# Notebook: designing a minibinder against a DUF2267 domain-containing protein

The most distinctive feature of this site was a tryptophan on one of the target's helices, a broad aromatic surface with acidic residues nearby. The target was a DUF2267 domain-containing protein from Actinomycetes, and the sequence used may be only one domain of it.

Target sequence: MDEREFYRTAAQRAGLSREEAADLSWATLQVLAARMSDGEARDLARALPDGLAEPVRAGRTRRQKRYGLIEVEQQVSERIGLTQQEVHEGIRAVLTTLRDIVPDQVFTEAMGQLPGEFRTLVEETA

The binder was a 73-residue minibinder that met the target through two helices and the loop between them.

Starting design: PSEEEKKKDEAESEKLRKEAAALNQKFLKKYPGDKDVMKVKLELFQLQGELYDAPVEEQKKLLEKARKIVEAN

On the target, the tryptophan is Trp26. Around it lay the acidic residues Glu3, Glu19, Asp23 and Glu54, a greasier patch at Pro55 and Ala58, and a further stretch from Gln74 to Gly81. Every structure and every outcome below was computed, so the effects on binding are plausible guesses from a prediction model, not laboratory results.

The starting design was the first incumbent. Each step changed the incumbent of the moment and was compared with it.

## 1. R17K

Arg17 sat on the binder's first helix, where it made only slight contact with the target's Gln74 and Glu78. The mutation R17K kept the positive charge but changed the shape of the side chain's end.

The mutation was predicted to be harmless, with no real change in either direction, and the incumbent stayed. Lys17 had no steady contact with the target. The likely reason is that there was little contact to lose.

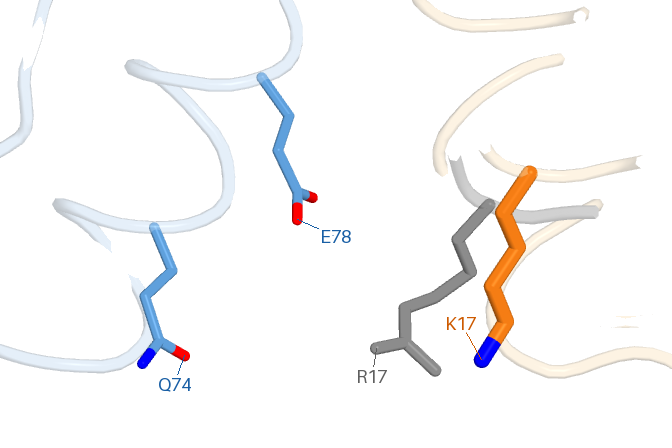
Close-up of R17K with the target's Gln74 and Glu78; the old side chain is gray, the new one orange and the target's residues blue. Dashes in these pictures mark polar contacts in a single prediction; a bond that most other predictions lack is treated as absent in the text.

## 2. L28F + L42K

Two binder leucines changed together. Leu28, on the first helix, packed against the target's Asp23 and Ile80. Leu42, on the second helix, lay against Glu54, Pro55 and Ala58, while its backbone hydrogen-bonded to Gln30. L28F brought in a larger aromatic ring, and L42K replaced a greasy side chain with a charged one.

Together they were predicted to be severely harmful, and the incumbent was kept. The model could not settle on a trustworthy placement of the binder, so there were no new contacts to read. A charge at position 42, facing Pro55 and Ala58, may have been part of the problem, but the pair does not separate the two mutations.

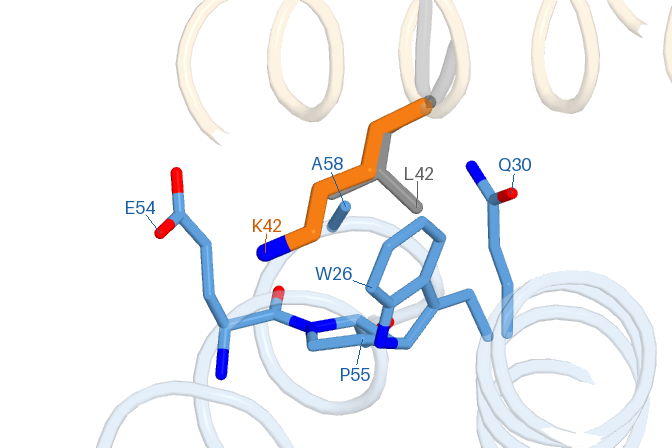
Close-up of L42K, laid onto the earlier design's pose, with the target's Trp26, Gln30, Glu54, Pro55 and Ala58.

## 3. K35F + L42F

Lys35, in the binder's loop, formed a salt bridge with the target's Glu3 and packed on Trp26. Leu42 had the contacts described in step 2. Both became phenylalanine.

The prediction was again strongly harmful, so the incumbent stood. Phe35 lay against Tyr7 and Trp26. Phe42 kept the old contacts of Leu42, including the backbone hydrogen bond, and added Trp26. Elsewhere, Met38 lost Pro55 and Lys39 lost Glu54. More aromatic contact did not rescue the design. Losing the positive charge opposite Glu3 probably hurt, though the share due to L42F is unknown.

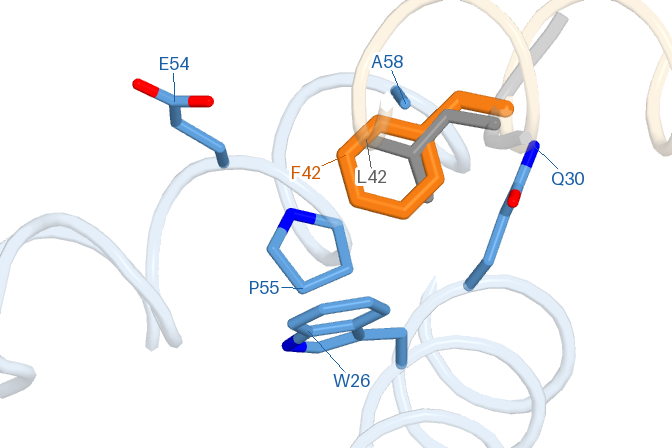
Close-up of L42F with the target's Trp26, Gln30, Glu54, Pro55 and Ala58.

## 4. D34E + D53P

Asp34, in the binder's loop, only grazed Trp26. Asp53, on the second helix, did more: it formed a salt bridge with the target's Lys65 and hydrogen-bonded to Tyr67. D34E lengthened an acidic side chain, while D53P removed one.

As a pair, these mutations were expected to be harmless, and the incumbent did not change. Glu34 still only grazed Trp26, and Pro53 had no steady contact. The binder's Gln48 gained a hydrogen bond to the backbone of Glu78, and Phe45 gained packing on Ile80. The polar contacts of Asp53 therefore seemed dispensable here, although gains elsewhere may have covered their loss.

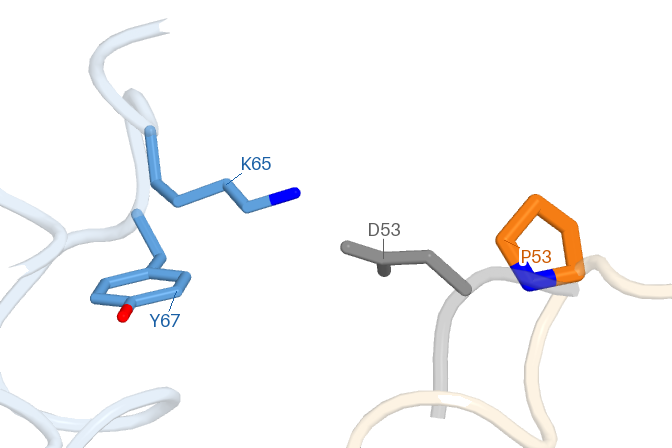
Close-up of D53P with the target's Lys65 and Tyr67.

## 5. M38L

Met38 sat on the binder's second helix, packed against the target's Trp26, Glu54 and Pro55. M38L exchanged a long, flexible greasy side chain for a shorter, branched one.

This mutation was predicted to be helpful, and the design carrying Leu38 became the incumbent. Leu38 held on to Trp26 and Glu54 but gave up Pro55. Nearby, Phe45 now reached Trp26, while Lys39 lost its packing on Glu54. The contact changes were mixed and do not clearly explain the gain; a less flexible side chain beside Trp26 may have helped.

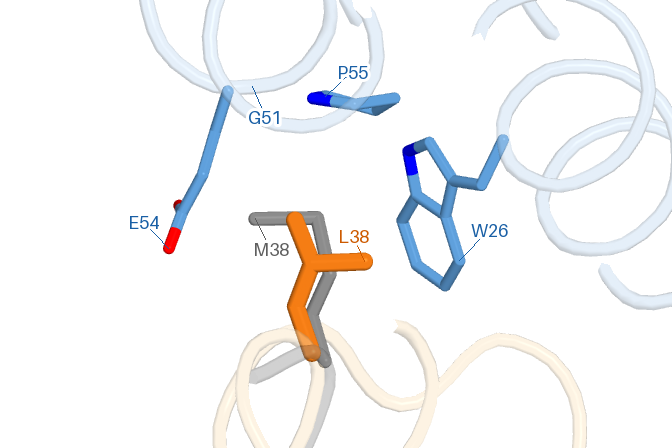
Close-up of M38L with the target's Trp26, Gly51, Glu54 and Pro55.

## 6. P32F

Pro32, in the binder's loop, packed against the target's Glu19. P32F put a much larger, flat aromatic ring in its place.

The mutation was predicted to be harmful, and the incumbent with Leu38 was retained. Phe32 touched both Glu19 and Glu20, so the loss came despite a wider contact. A plausible reason is that a bulky greasy ring gains little from two acidic neighbors.

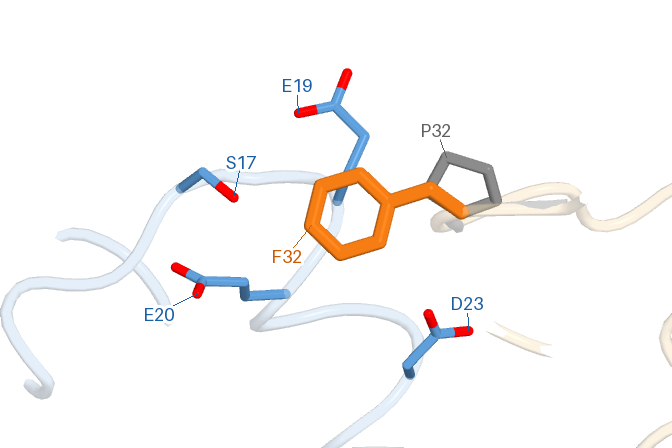
Close-up of P32F with the target's Ser17, Glu19, Glu20 and Asp23.

## 7. K41Q

Lys41, on the binder's second helix, formed a salt bridge with the target's Asp23 and packed along Trp26. K41Q kept a polar side chain but removed its positive charge.

A strongly harmful effect was predicted, and the incumbent was unchanged. Gln41 made no steady contact with the target. Hydrogen bonds from Gln48 to Glu78 and from Tyr52 to Gln74 disappeared as well. The simplest inference is that neutral glutamine could not replace the charge pairing with Asp23.

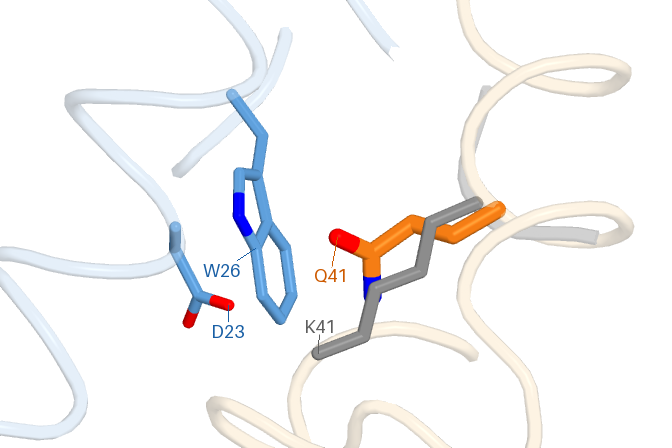
Close-up of K41Q with the target's Asp23 and Trp26.

## 8. F45L

Phe45, on the binder's second helix, lay against the target's Trp26, Ala27, Gln30 and Arg79, and its backbone hydrogen-bonded to Arg79. F45L left the position greasy but took away the aromatic ring.

The model expected this to be harmful, so the incumbent remained. Leu45 touched only Ala27 and Arg79, and the backbone hydrogen bond was gone. Leucine is smaller than phenylalanine, which probably left part of this surface uncovered.

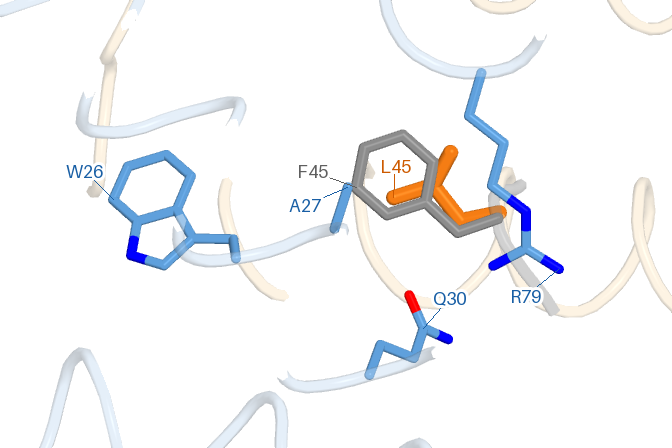
Close-up of F45L with the target's Trp26, Ala27, Gln30 and Arg79.

## 9. D9N + A20M

Both residues sat on the binder's first helix, and neither had steady contact with the target. D9N removed a negative charge, and A20M replaced a small side chain with a long greasy one.

The pair was predicted to be helpful, and both mutations were carried forward with Leu38 in a new incumbent. Asn9 and Met20 still did not touch the target. Elsewhere, Tyr52 gained a hydrogen bond to Glu78 and Lys39 regained Glu54, but Ala21, Asn24 and Phe45 each lost a contact. These shifts do not explain the improvement, and neither mutation can be credited alone.

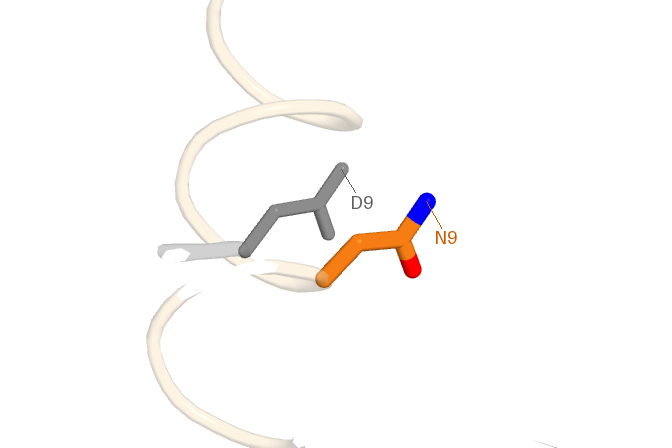
Close-up of D9N, with no target residue close enough to be drawn.

## 10. K35H + F45D

Lys35 still packed on the target's Glu3 and Trp26 and formed its salt bridge with Glu3. Phe45 covered Ala27, Gln30 and Arg79. K35H replaced lysine with a ring that is often uncharged, and F45D replaced a greasy aromatic with a small acid.

The combination was predicted to be severely harmful, and the incumbent stayed. No reliable binding pose emerged. Losing the greasy surface of Phe45 is a likely contributor, but the result cannot be divided between the two positions.

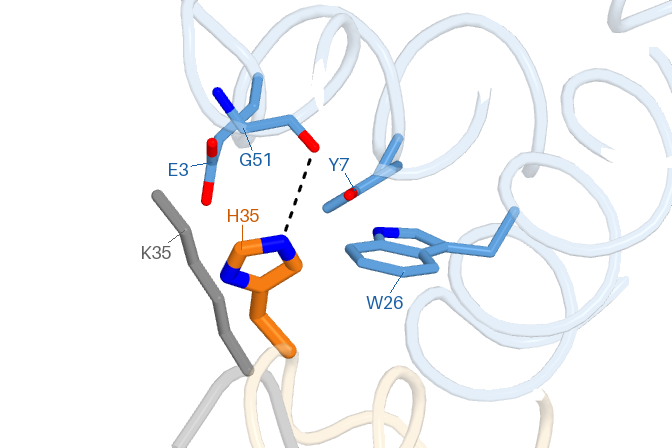
Close-up of K35H with the target's Glu3, Tyr7, Trp26 and Gly51.

## 11. L42Y + G49R

Leu42 packed on the target's Gln30, Glu54, Pro55 and Ala58, with its backbone hydrogen-bonded to Gln30. Gly49, further along the same binder helix, made only slight contact with Arg79. L42Y introduced a larger ring with a polar end, and G49R placed a long, positively charged side chain near a target arginine.

Together these were predicted to be strongly harmful, leaving the incumbent in place. Again the model gave no dependable pose. Excess bulk at 42 and repulsion between like charges at 49 are both possible reasons, and this trial cannot choose between them.

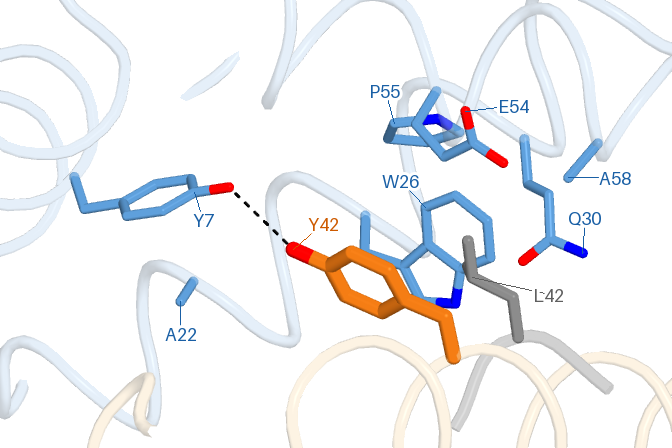
Close-up of L42Y with the target's Tyr7, Ala22, Trp26, Gln30, Glu54, Pro55 and Ala58.

## 12. Y31N + P32Y

These neighbors sat in the binder's loop. Tyr31 only grazed the target's Asp23, and Pro32 packed on Glu19. Y31N removed an aromatic ring, while P32Y added one next door.

The outcome was predicted to be strongly harmful, and the incumbent held. Yet Tyr32 touched Glu19, Glu20, Asp23 and Ile80 and hydrogen-bonded to the backbone of Ile80. Meanwhile, Lys35 lost its packing on Glu3. More contacts at position 32 did not mean a better design; a large ring may fit this loop poorly, though Y31N could share the blame.

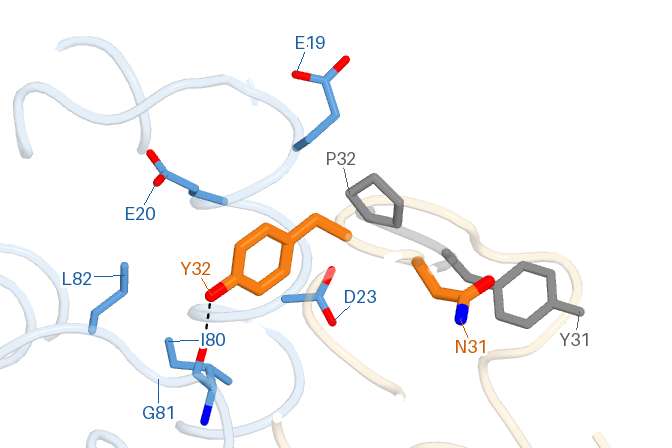
Close-up of Y31N + P32Y with the target's Glu19, Glu20, Asp23, Ile80, Gly81 and Leu82.

## 13. Q48T

Gln48, on the binder's second helix, packed against the target's Arg79. Q48T substituted a shorter, branched side chain that was still polar.

The mutation was predicted to be harmful, and the incumbent was kept. Thr48 still packed on Arg79, and Ala21, Asn24 and Gln25 all gained contacts. The contact picture therefore does not account for the loss; the shorter reach of threonine is only a possible cause.

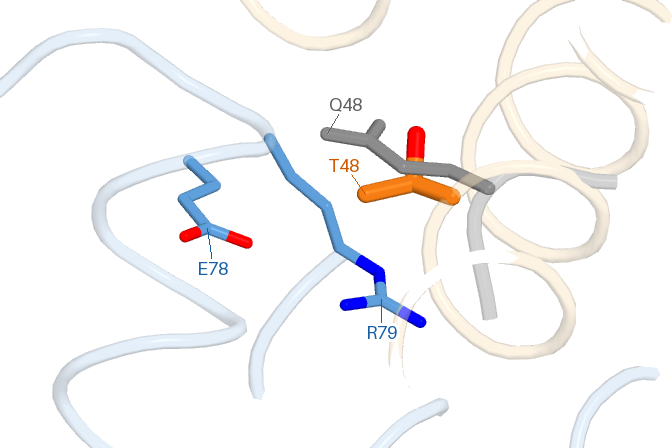
Close-up of Q48T with the target's Glu78 and Arg79.

## 14. Y31P

Tyr31, barely in contact with Asp23, was changed again, this time alone. Y31P put a rigid proline directly before Pro32.

This single mutation was predicted to be strongly harmful, so the incumbent did not move. Pro31 had no steady contact. More tellingly, Gly33 lost its backbone hydrogen bond to Asp23, and Lys35 lost both its packing and its salt bridge with Glu3. Proline's rigidity probably disturbed the loop that positioned these neighbors.

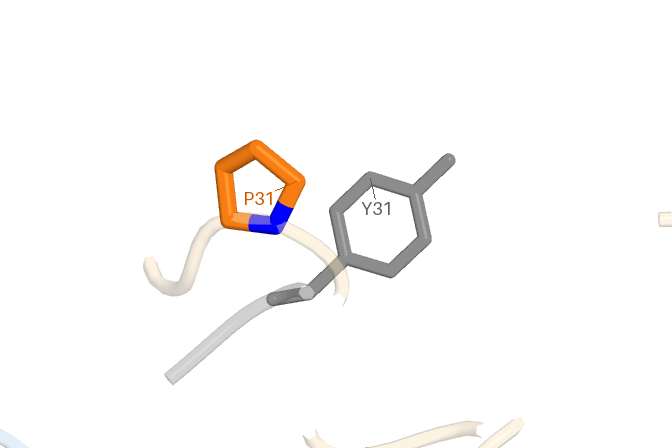
Close-up of Y31P, with no target residue close enough to be drawn.

## 15. G33V + Q48M

Gly33, in the binder's loop, used its backbone to hydrogen-bond to the target's Asp23. Gln48 packed on Arg79. G33V added a branched greasy side chain, and Q48M swapped a polar side chain for a greasy one.

The pair was predicted to be strongly harmful, and the incumbent remained. Val33 packed on Glu19, Ala22 and Trp26, but the hydrogen bond to Asp23 was lost. Met48 touched Glu78 and Arg79. Lys35 also lost Trp26, and Tyr52 lost its hydrogen bond to Glu78. Added bulk at 33 may have displaced the loop, but the pair leaves the cause shared.

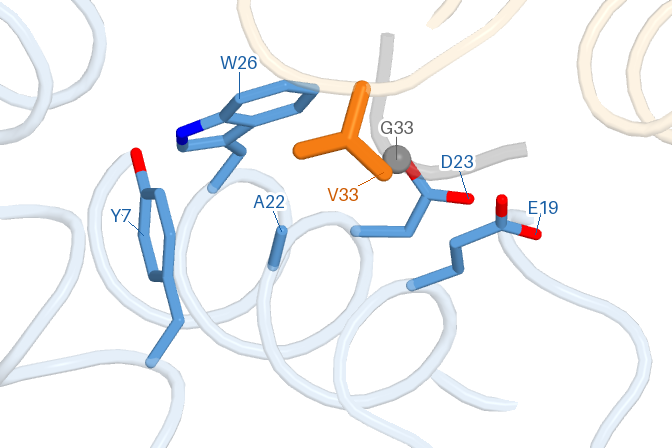
Close-up of G33V with the target's Tyr7, Glu19, Ala22, Asp23 and Trp26.

## 16. P1M + L23N

Pro1 lay at the binder's loose starting end and Leu23 on its first helix. Neither had steady contact with the target. P1M brought in a flexible greasy residue, and L23N turned a greasy position polar.

Together they were predicted to be helpful, and both were carried forward. Met1 and Asn23 still made no steady contact; the only recorded gain was Ala21 packing on Glu78. That is too little to explain the result or to assign credit.

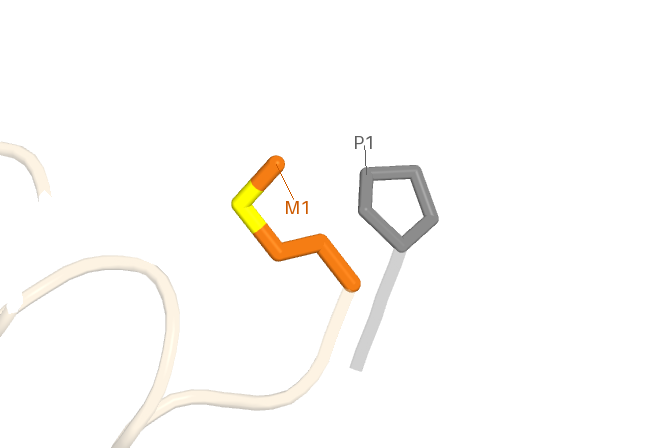
Close-up of P1M, with no target residue close enough to be drawn.

## The final design

The last incumbent was the overall best. It carried M38L, D9N, A20M, P1M and L23N, and was predicted to be a large improvement over the starting design.

Final design: MSEEEKKKNEAESEKLRKEMAANNQKFLKKYPGDKDVLKVKLELFQLQGELYDAPVEEQKKLLEKARKIVEAN

In its confidently modelled interface, Leu38 packed on Trp26 and Glu54, Lys35 paired with Glu3, and Lys41 paired with Asp23. The unchanged Arg17 now formed a salt bridge with Glu78.

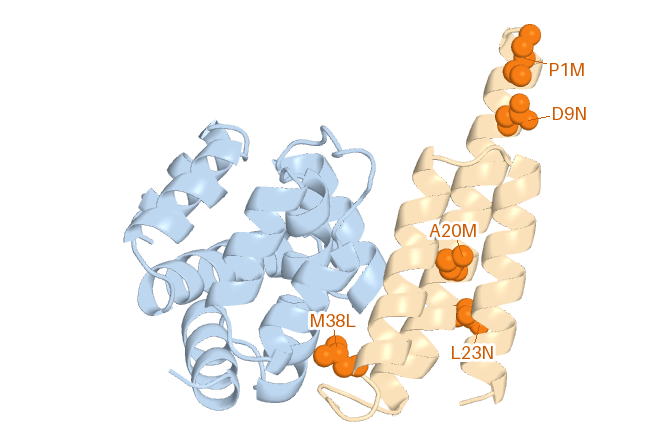
The whole final complex, with the target in pale blue, the binder in pale orange and the side chains that differ from the start as orange spheres.

## What this target wants from a binder

The predictions favored a greasy strip on the binder's second helix, flanked by positive charges. At 38, leucine was preferred to methionine against Trp26. At 45, phenylalanine was preferred to leucine, and the pair containing aspartate failed. At 42, leucine remained the safest choice: lysine, phenylalanine and tyrosine all appeared in failed pairs, so their individual effects are uncertain.

Lysine at 41 suited Asp23, and losing its charge was costly. Lysine at 35 suited Glu3 in the same way, although its replacements were tested only in pairs. Glutamine at 48 was favored over threonine, for reasons the contacts left unclear.

The connecting loop favored restraint. Pro32 did better than phenylalanine, and tyrosine there failed alongside Y31N. Proline at 31 is best avoided, and Gly33 is best kept, though valine was tried only in a pair. Positions 17 and 53 looked more tolerant in the contexts tested.

Finally, changes at 1, 9, 20 and 23 came with predicted gains without touching the target. They suggest that positions outside the interface merit testing, but not which of those mutations mattered or why.